Designing a minibinder against pyocin activator protein PrtN

The target, PrtN from Alteromonadales: MSNRIKNQVSTTLQSLKEEFNETLFVRLDRISERYLGMKTATAKRRAGECALPFPVSRLNDSQKSPYVVQLTVLADYIDNRFRADYDEWKKAQYAN

The starting binder, 85 residues long: HLPYRPQTREEREDIRDSLVVMAHNAMLEGQPMAEALAAYLDRLVEGGRITPETRAALREFLEGLPPGPDAARALQDFAEAALAA

In silico complex, binder last:
């Protein structure tokens, strides 16, 4: 079990690098719908309010600058959600 | 091989933001920014999203842009002007 979970964590980051063809940062608006389930305008508003489930940053001090997310941060977010969902599913198997 | 078509404001902002993020990642990896963006710029011309003249201007700017903390803002400002021309 732990080796399979560890392997999934290590491959999530690799999968993201391949998906986005980037190694370090990805634009928030490229990940908001698939990974956050929200439209880009909503994600940008929440980024400005510090209300996203992970930290984001702007590349410079301009309001025109895009928000970006580190790929390692996004991978950790995905894996933490999977672990939480797995734990809930596991509880349901033993509730009856 | 598509003919050039003028981009909307949103399309120009998308190109600008892609350039800035790709250049930033290249700097952090120690890769020359002009090399890192070359294929993307070629695809933009092939897709009719920028002109070959705009590609040449962006390529020249990237070749002369020193890496550092001001590079992302400098590229953002230059790209915004070049894409609006």
């Amino acid at each position: 079990m732990s080796n399979r979970i560890k392997n999934q964590v290590s491959t999530t980051l690799q999968s993201l690098k391949e998906e986005f063809n980037e190694t370090l940062f990805v634009r928030l608006d490229r990940i908001s719908e698939r990974y956050l389930g929200m439209k880009t305008a909503t994600a940008k508003r929440r980024a400005g309010e510090c209300a996203l489930p992970f930290p984001v940053s702007r590349l410079n001090d301009s309001q025109k600058s895009p928000y970006v997310v580190q790929l390692t941060v996004l991978a950790d977010y995905i894996d933490n959600r999977f672990r939480a969902d797995y734990d809930e599913w596991k509880k349901a198997q033993y509730a009856n | 091989h598509l003919p050039y078509r003028p981009q909307t404001r949103e399309e120009r902002e998308d190109i600008r933001d892609s350039l800035v993020v790709m250049a930033h990642n290249a700097m952090l990896e120690g890769q020359p920014m002009a090399e890192a963006l070359a294929a993307y710029l070629d695809r933009l011309v092939e897709g009719g999203r920028i002109t070959p003249e705009t590609r040449a201007a962006l390529r020249e700017f990237l070749e002369g842009l020193p890496p550092g903390p001001d590079a992302a803002r400098a590229l953002q400002d230059f790209a915004e002007a070049a894409l609006a021309a």

The site spans the target's strand residues F25, R27 and V68, helical D29 and R30, and loop residues E22 to L24, L59, N60, S62 and K64 to P66. The binder meets it with helices 1 and 4. Every structure and every change in binding here is computed, not measured. Each candidate substitutes residues in the incumbent, the best binder so far, and is compared with it.

1. Which word fits the predicted binding of E29D+R73K, stronger or weaker? Result: Weaker. In the incumbent, E29 on helix 1 hydrogen-bonds to the target's T23, and R73 on helix 4 rests against its N60 and S62. Both replacements keep their charge but are shorter. The candidate cannot be placed reliably, so lost reach is only a possible explanation.

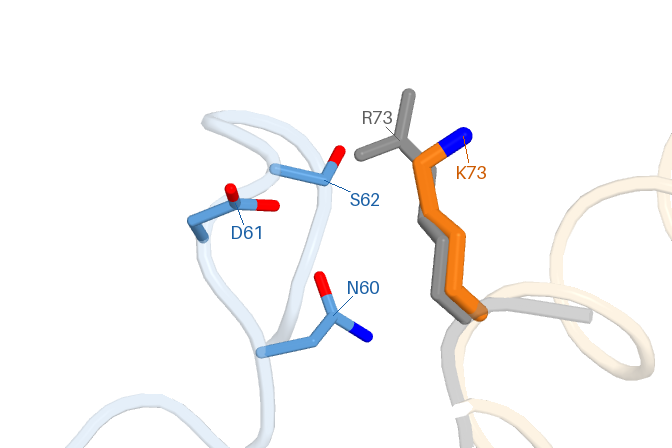
R73K beside the target's N60, D61 and S62, with the old side chain gray, the new one orange and target residues blue. In every panel, a dashed line is a polar contact in that particular model; the text goes by what most predictions agree on, which may be fewer bonds.

2. Should we expect E29L+R73S to boost binding? Result: No, expect a decline. Leucine cannot hydrogen-bond to the target's T23, and serine offers far less surface than arginine. With the docking again uncertain, neither substitution can be singled out.

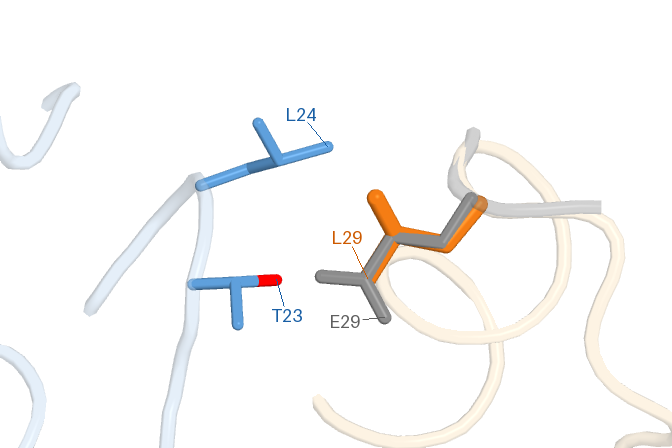
E29L with the target's T23 and L24.

3. What is the predicted outcome of D14E+L28E, both on helix 1? Result: A reduction. D14 forms a salt bridge and a backbone hydrogen bond with the target's R27, while L28 leans on its L24 and F25. A charge may suit that hydrophobic patch poorly, but no dependable model of the complex emerges to show it.

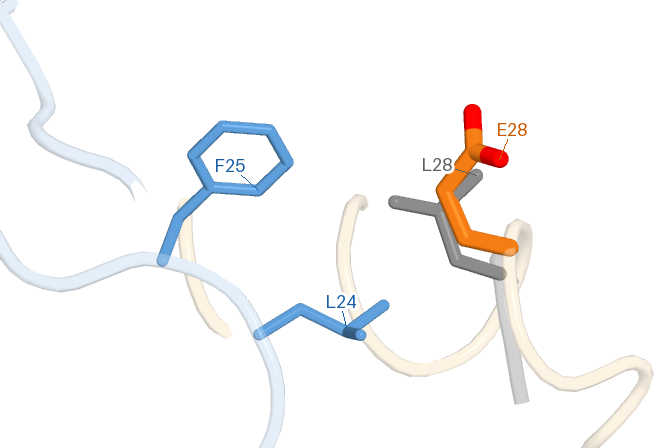
L28E with the target's L24 and F25.

4. Is predicted binding impaired by S18D+L28M? Result: Not at all; it is enhanced. On helix 1, S18 only hydrogen-bonds to the target's R27, whereas D18 forms salt bridges with both R27 and R30. M28 keeps the contact with L24 but loses F25. The new charge pairing is the likelier cause, though it is not tested alone. This candidate becomes the incumbent.

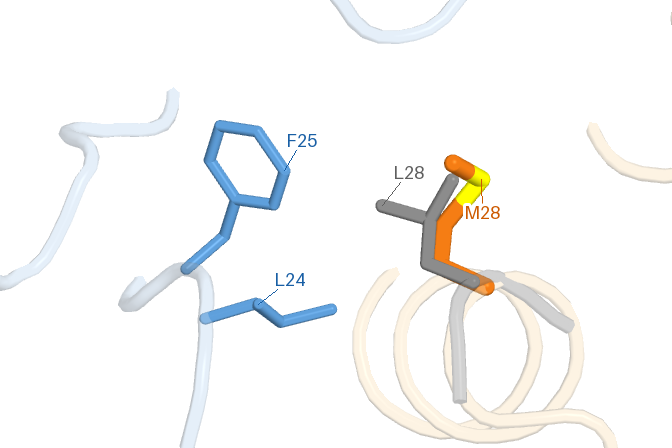
L28M with the target's L24 and F25.

5. Does A72E, on helix 4, make modelled binding stronger or weaker? Result: Neither; about equal. Alanine only grazes the target's L59 and N60, and glutamate only N60, so the position seems peripheral. The binder's Q76 gains a hydrogen bond to N60, but the incumbent stays.

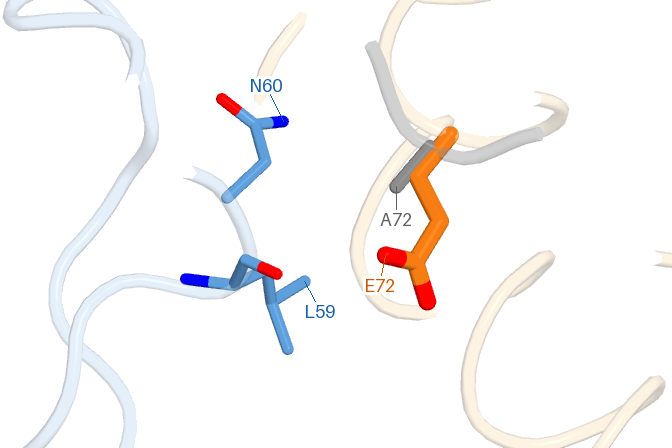
A72E near the target's L59 and N60.

6. Is a boost likely from H24L+E29S? Result: No, expect no real change. On helix 1, leucine covers the target's F25 and L59 as histidine does, while S29 gives up glutamate's contacts with T23 and L24. Gains elsewhere, including a salt bridge from the binder's D14 to R30, may offset the losses. Neither substitution is kept.

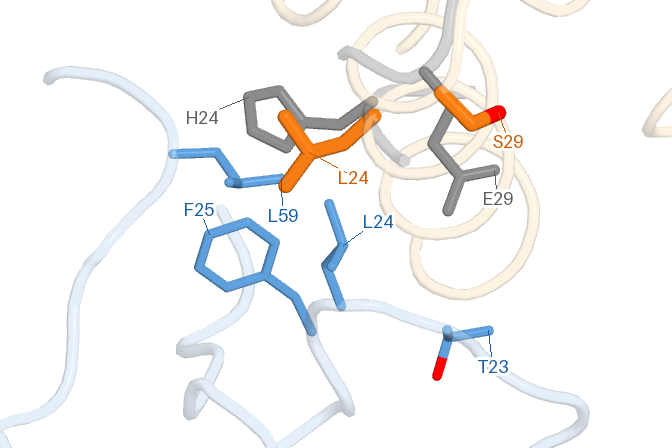
H24L+E29S with the target's T23, L24, F25 and L59.

7. What does R73K+E80K do to predicted binding? Result: It reduces it. K73 still touches the target's N60 but no longer S62. Further along helix 4, E80's salt bridge with the target's K64 gives way to two neighboring positive charges. Repulsion, lost contact or both could be responsible.

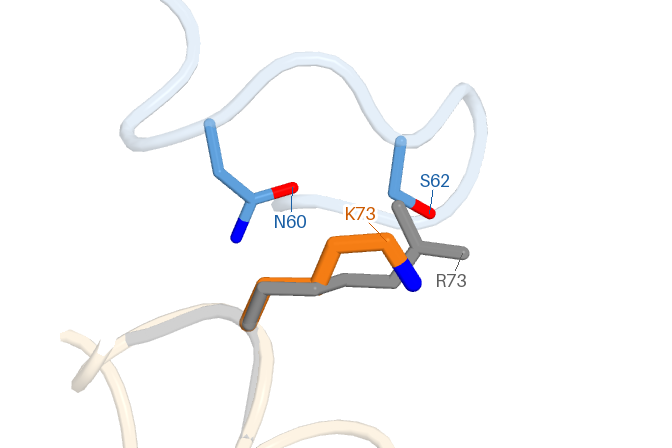
R73K with the target's N60 and S62.

8. Does E80Q impair modelled binding? Result: No, it is preserved. Glutamine loses the salt bridge and merely brushes the target's K64, while the binder's D14 gains a bridge to R30. The K64 bridge thus looks dispensable, which points to repulsion or R73K in the previous candidate. The incumbent keeps E80.

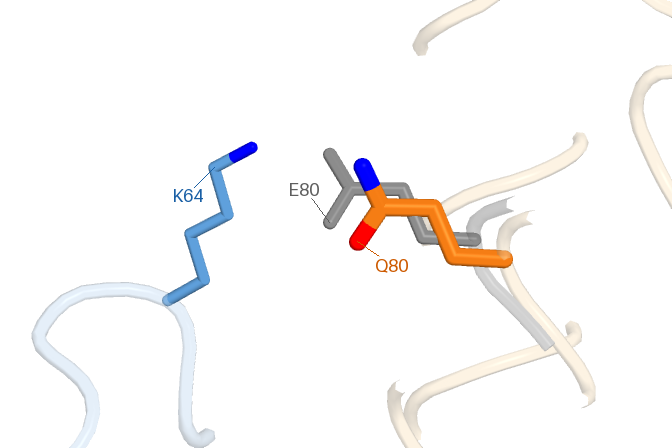
E80Q beside the target's K64.

9. Stronger or weaker: what is the prediction for E29Q? Result: Stronger. Glutamine trades the hydrogen bond to the target's T23 for one to the backbone of E22, and still touches L24. Its amide can donate a hydrogen bond, as a carboxylate cannot, and removes a charge near the acidic E22; either may help. The binder's N25 also exchanges its bond to E22 for one to the L24 backbone, and D14 bridges to R30. This is the new incumbent.

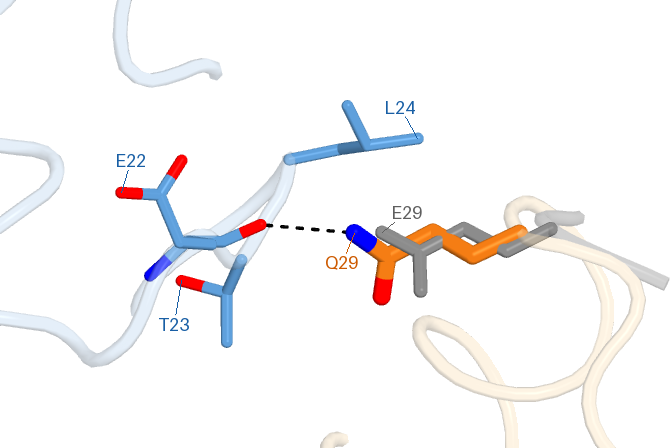
E29Q with the target's E22, T23 and L24.

10. Should we expect a boost from R16E+V21I, on helix 1? Result: No, expect a steep decline. R16 hydrogen-bonds to the backbone of the target's K64, and V21 nestles against its R27, P66 and V68. Glutamate may forfeit that bond and isoleucine may crowd the spot, but the candidate's position is too uncertain to tell.

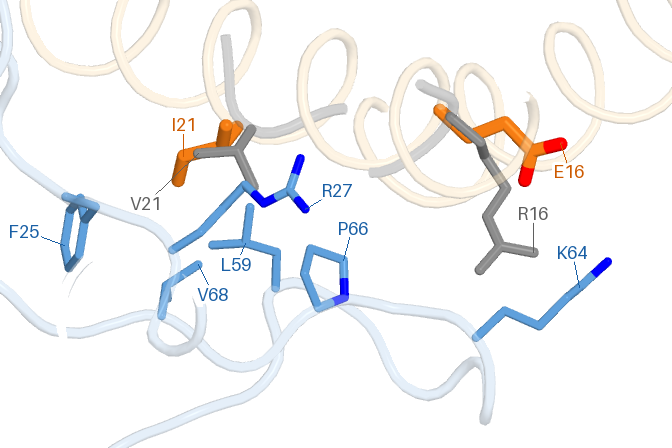
R16E+V21I with the target's F25, R27, L59, K64, P66 and V68.

11. What outcome is predicted for Q29D? Result: A reduction. Aspartate loses the hydrogen bond to the target's E22 backbone and hardly reaches L24. This lone substitution supports the inference that the position benefits from glutamine's length and neutral amide.

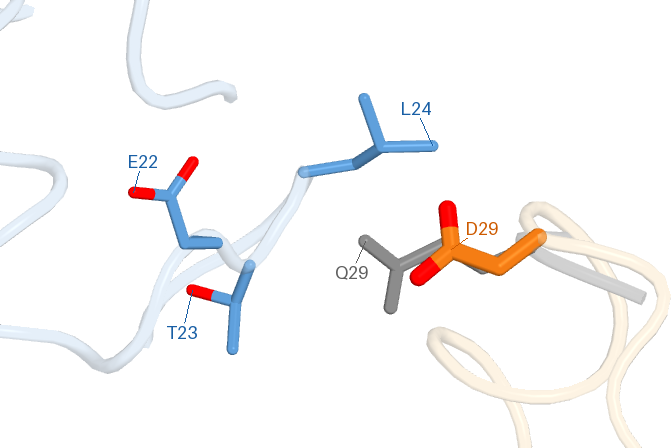
Q29D with the target's E22, T23 and L24.

12. Is computed binding impaired by H24F+Q76S? Result: No, it is preserved. Phenylalanine takes over histidine's contacts with the target's F25 and L59. On helix 4, serine drops Q76's hydrogen bonds to S62 and the S65 backbone, along with its contact with K64. Either these matter little or the other substitution compensates. The incumbent stays.

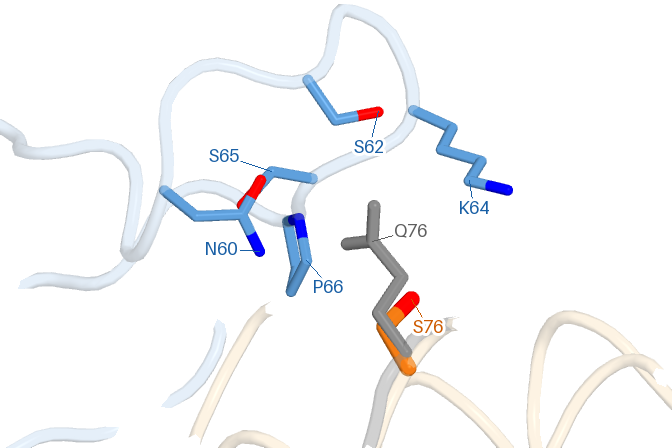
Q76S with the target's N60, S62, K64, S65 and P66.

13. Which word suits the expected binding of D18Y+N25Y, stronger or weaker? Result: Weaker, by a wide margin. D18 bridges the target's R27 and R30, and N25, also on helix 1, hydrogen-bonds to the backbone of L24 and F25. Bulky, uncharged tyrosines probably reproduce neither arrangement, although no trustworthy placement is available to confirm this.

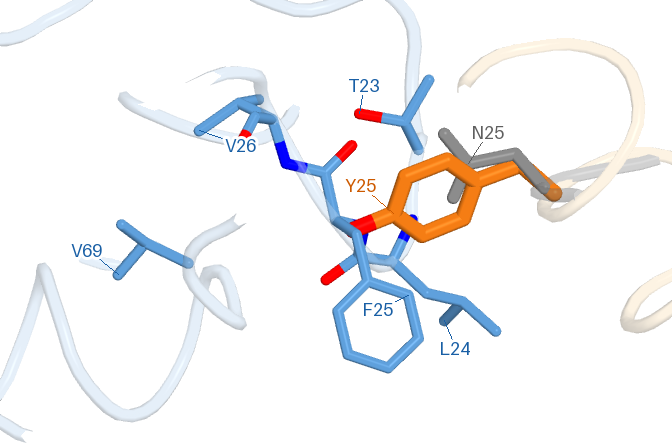
N25Y, laid onto the earlier design's pose, with the target's T23, L24, F25, V26 and V69.

14. Is D14N+D18E likely to boost binding? Result: No, expect a large decline. E18 retains the salt bridges to the target's R27 and R30, but N14 loses both, plus the backbone hydrogen bond, leaving only a hydrogen bond to R27. The binder's D17 also loses contact with R27. The missing charge is the leading suspect, though glutamate's extra length may contribute.

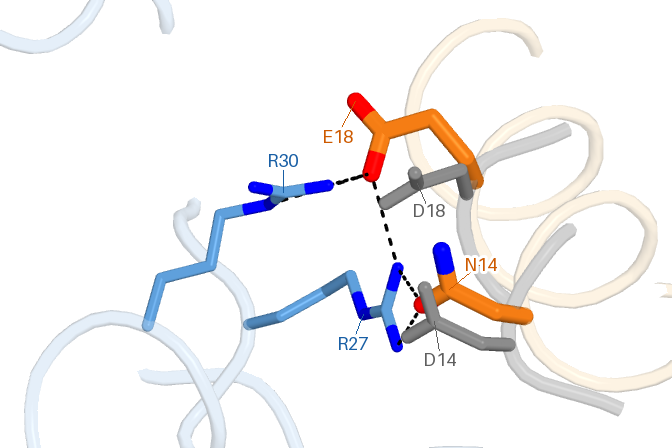
D14N+D18E with the target's R27 and R30.

15. What is the computed outcome of D14N+R73V? Result: A large reduction. N14 hydrogen-bonds to the target's R27 and keeps the backbone bond, but forms no salt bridges, and the binder's D18 loses its bridge to R30. V73 touches N60 but not S62. Two steep falls sharing D14N suggest that this charge matters, though neither isolates it.

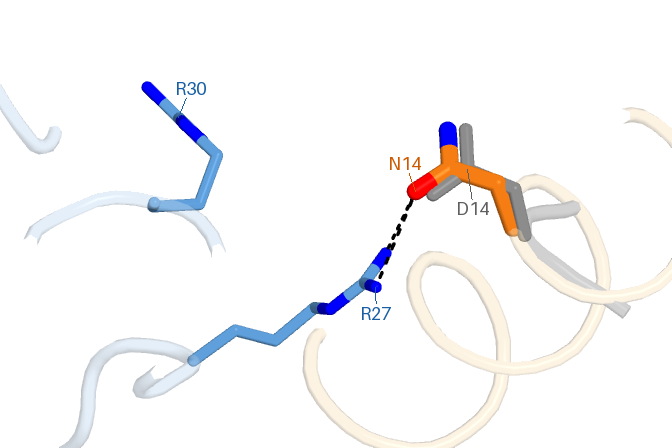
D14N with the target's R27 and R30.

16. Does Q31R, in a binder loop, impair predicted binding? Result: No, it is preserved. Neither side chain makes lasting contact with the target, so the added charge apparently has nothing to act on. The incumbent is unchanged.

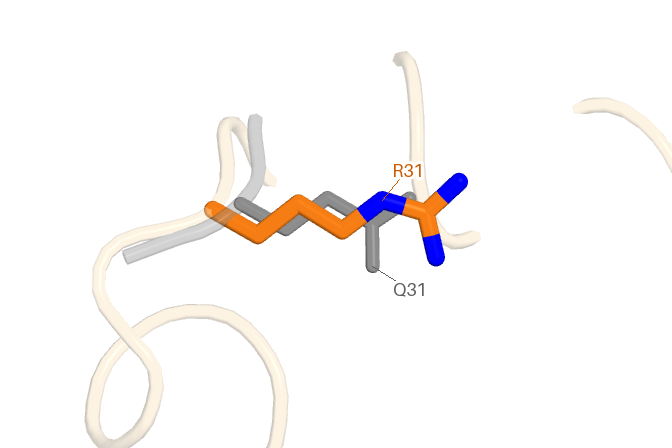
Q31R, with no target residue close enough to be drawn.

17. Is H24A+P52E predicted to bind more strongly or more weakly? Result: More strongly. Alanine still touches the target's F25 and L59, while the binder's V21 gains contacts with both and M28 with F25. The small side chain may let helix 1 settle closer. Position 52, on helix 3, stays clear of the target before and after, but an indirect effect cannot be excluded. Both substitutions are kept.

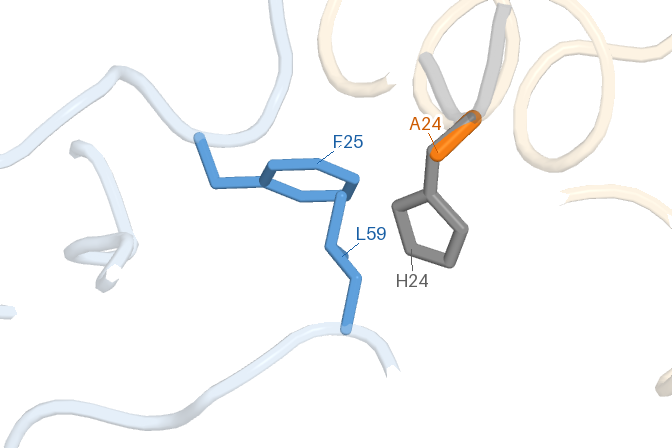
H24A with the target's F25 and L59.

That candidate is the best overall. It carries S18D+H24A+L28M+E29Q+P52E, has a confidently modelled interface and is predicted to bind far better than the start.

The final sequence: HLPYRPQTREEREDIRDDLVVMAANAMMQGQPMAEALAAYLDRLVEGGRITEETRAALREFLEGLPPGPDAARALQDFAEAALAA

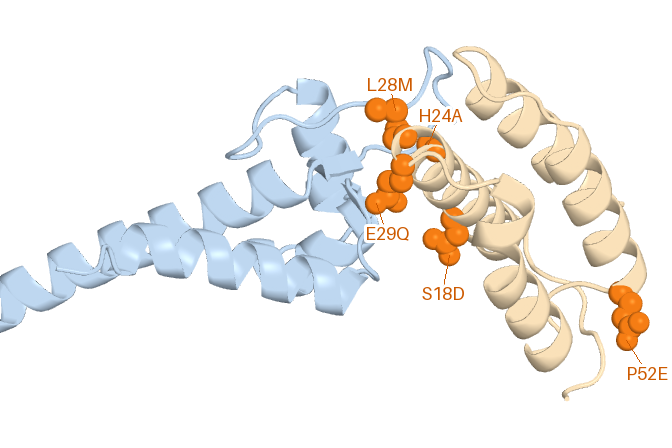
The whole final complex, with the target pale blue, the binder pale orange and side chains that differ from the start as orange spheres.

What, then, does this target want? The predictions favor a binder whose helix 1 carries the interface, with aspartates at 14 and 18 facing the target's R27 and R30, supported by D17. They favor compact hydrophobic residues against the target's F25 and L59: valine at 21 and probably alanine at 24, although larger residues there appear tolerated. Methionine at 28 adjoins the same patch. The amides of N25 and Q29 suit the target's backbone from E22 to F25.

The binder's R16 and R73 seem worth keeping, though neither is changed alone, while positions 31 and 72, and perhaps 76, look permissive. Position 80 accepts glutamate or glutamine. The predictions argue against aspartate at 29 and, on evidence from paired substitutions only, against neutralizing D14, tyrosines at 18 and 25, isoleucine at 21, glutamate at 16 or 28, and lysine at 80 opposite the target's K64.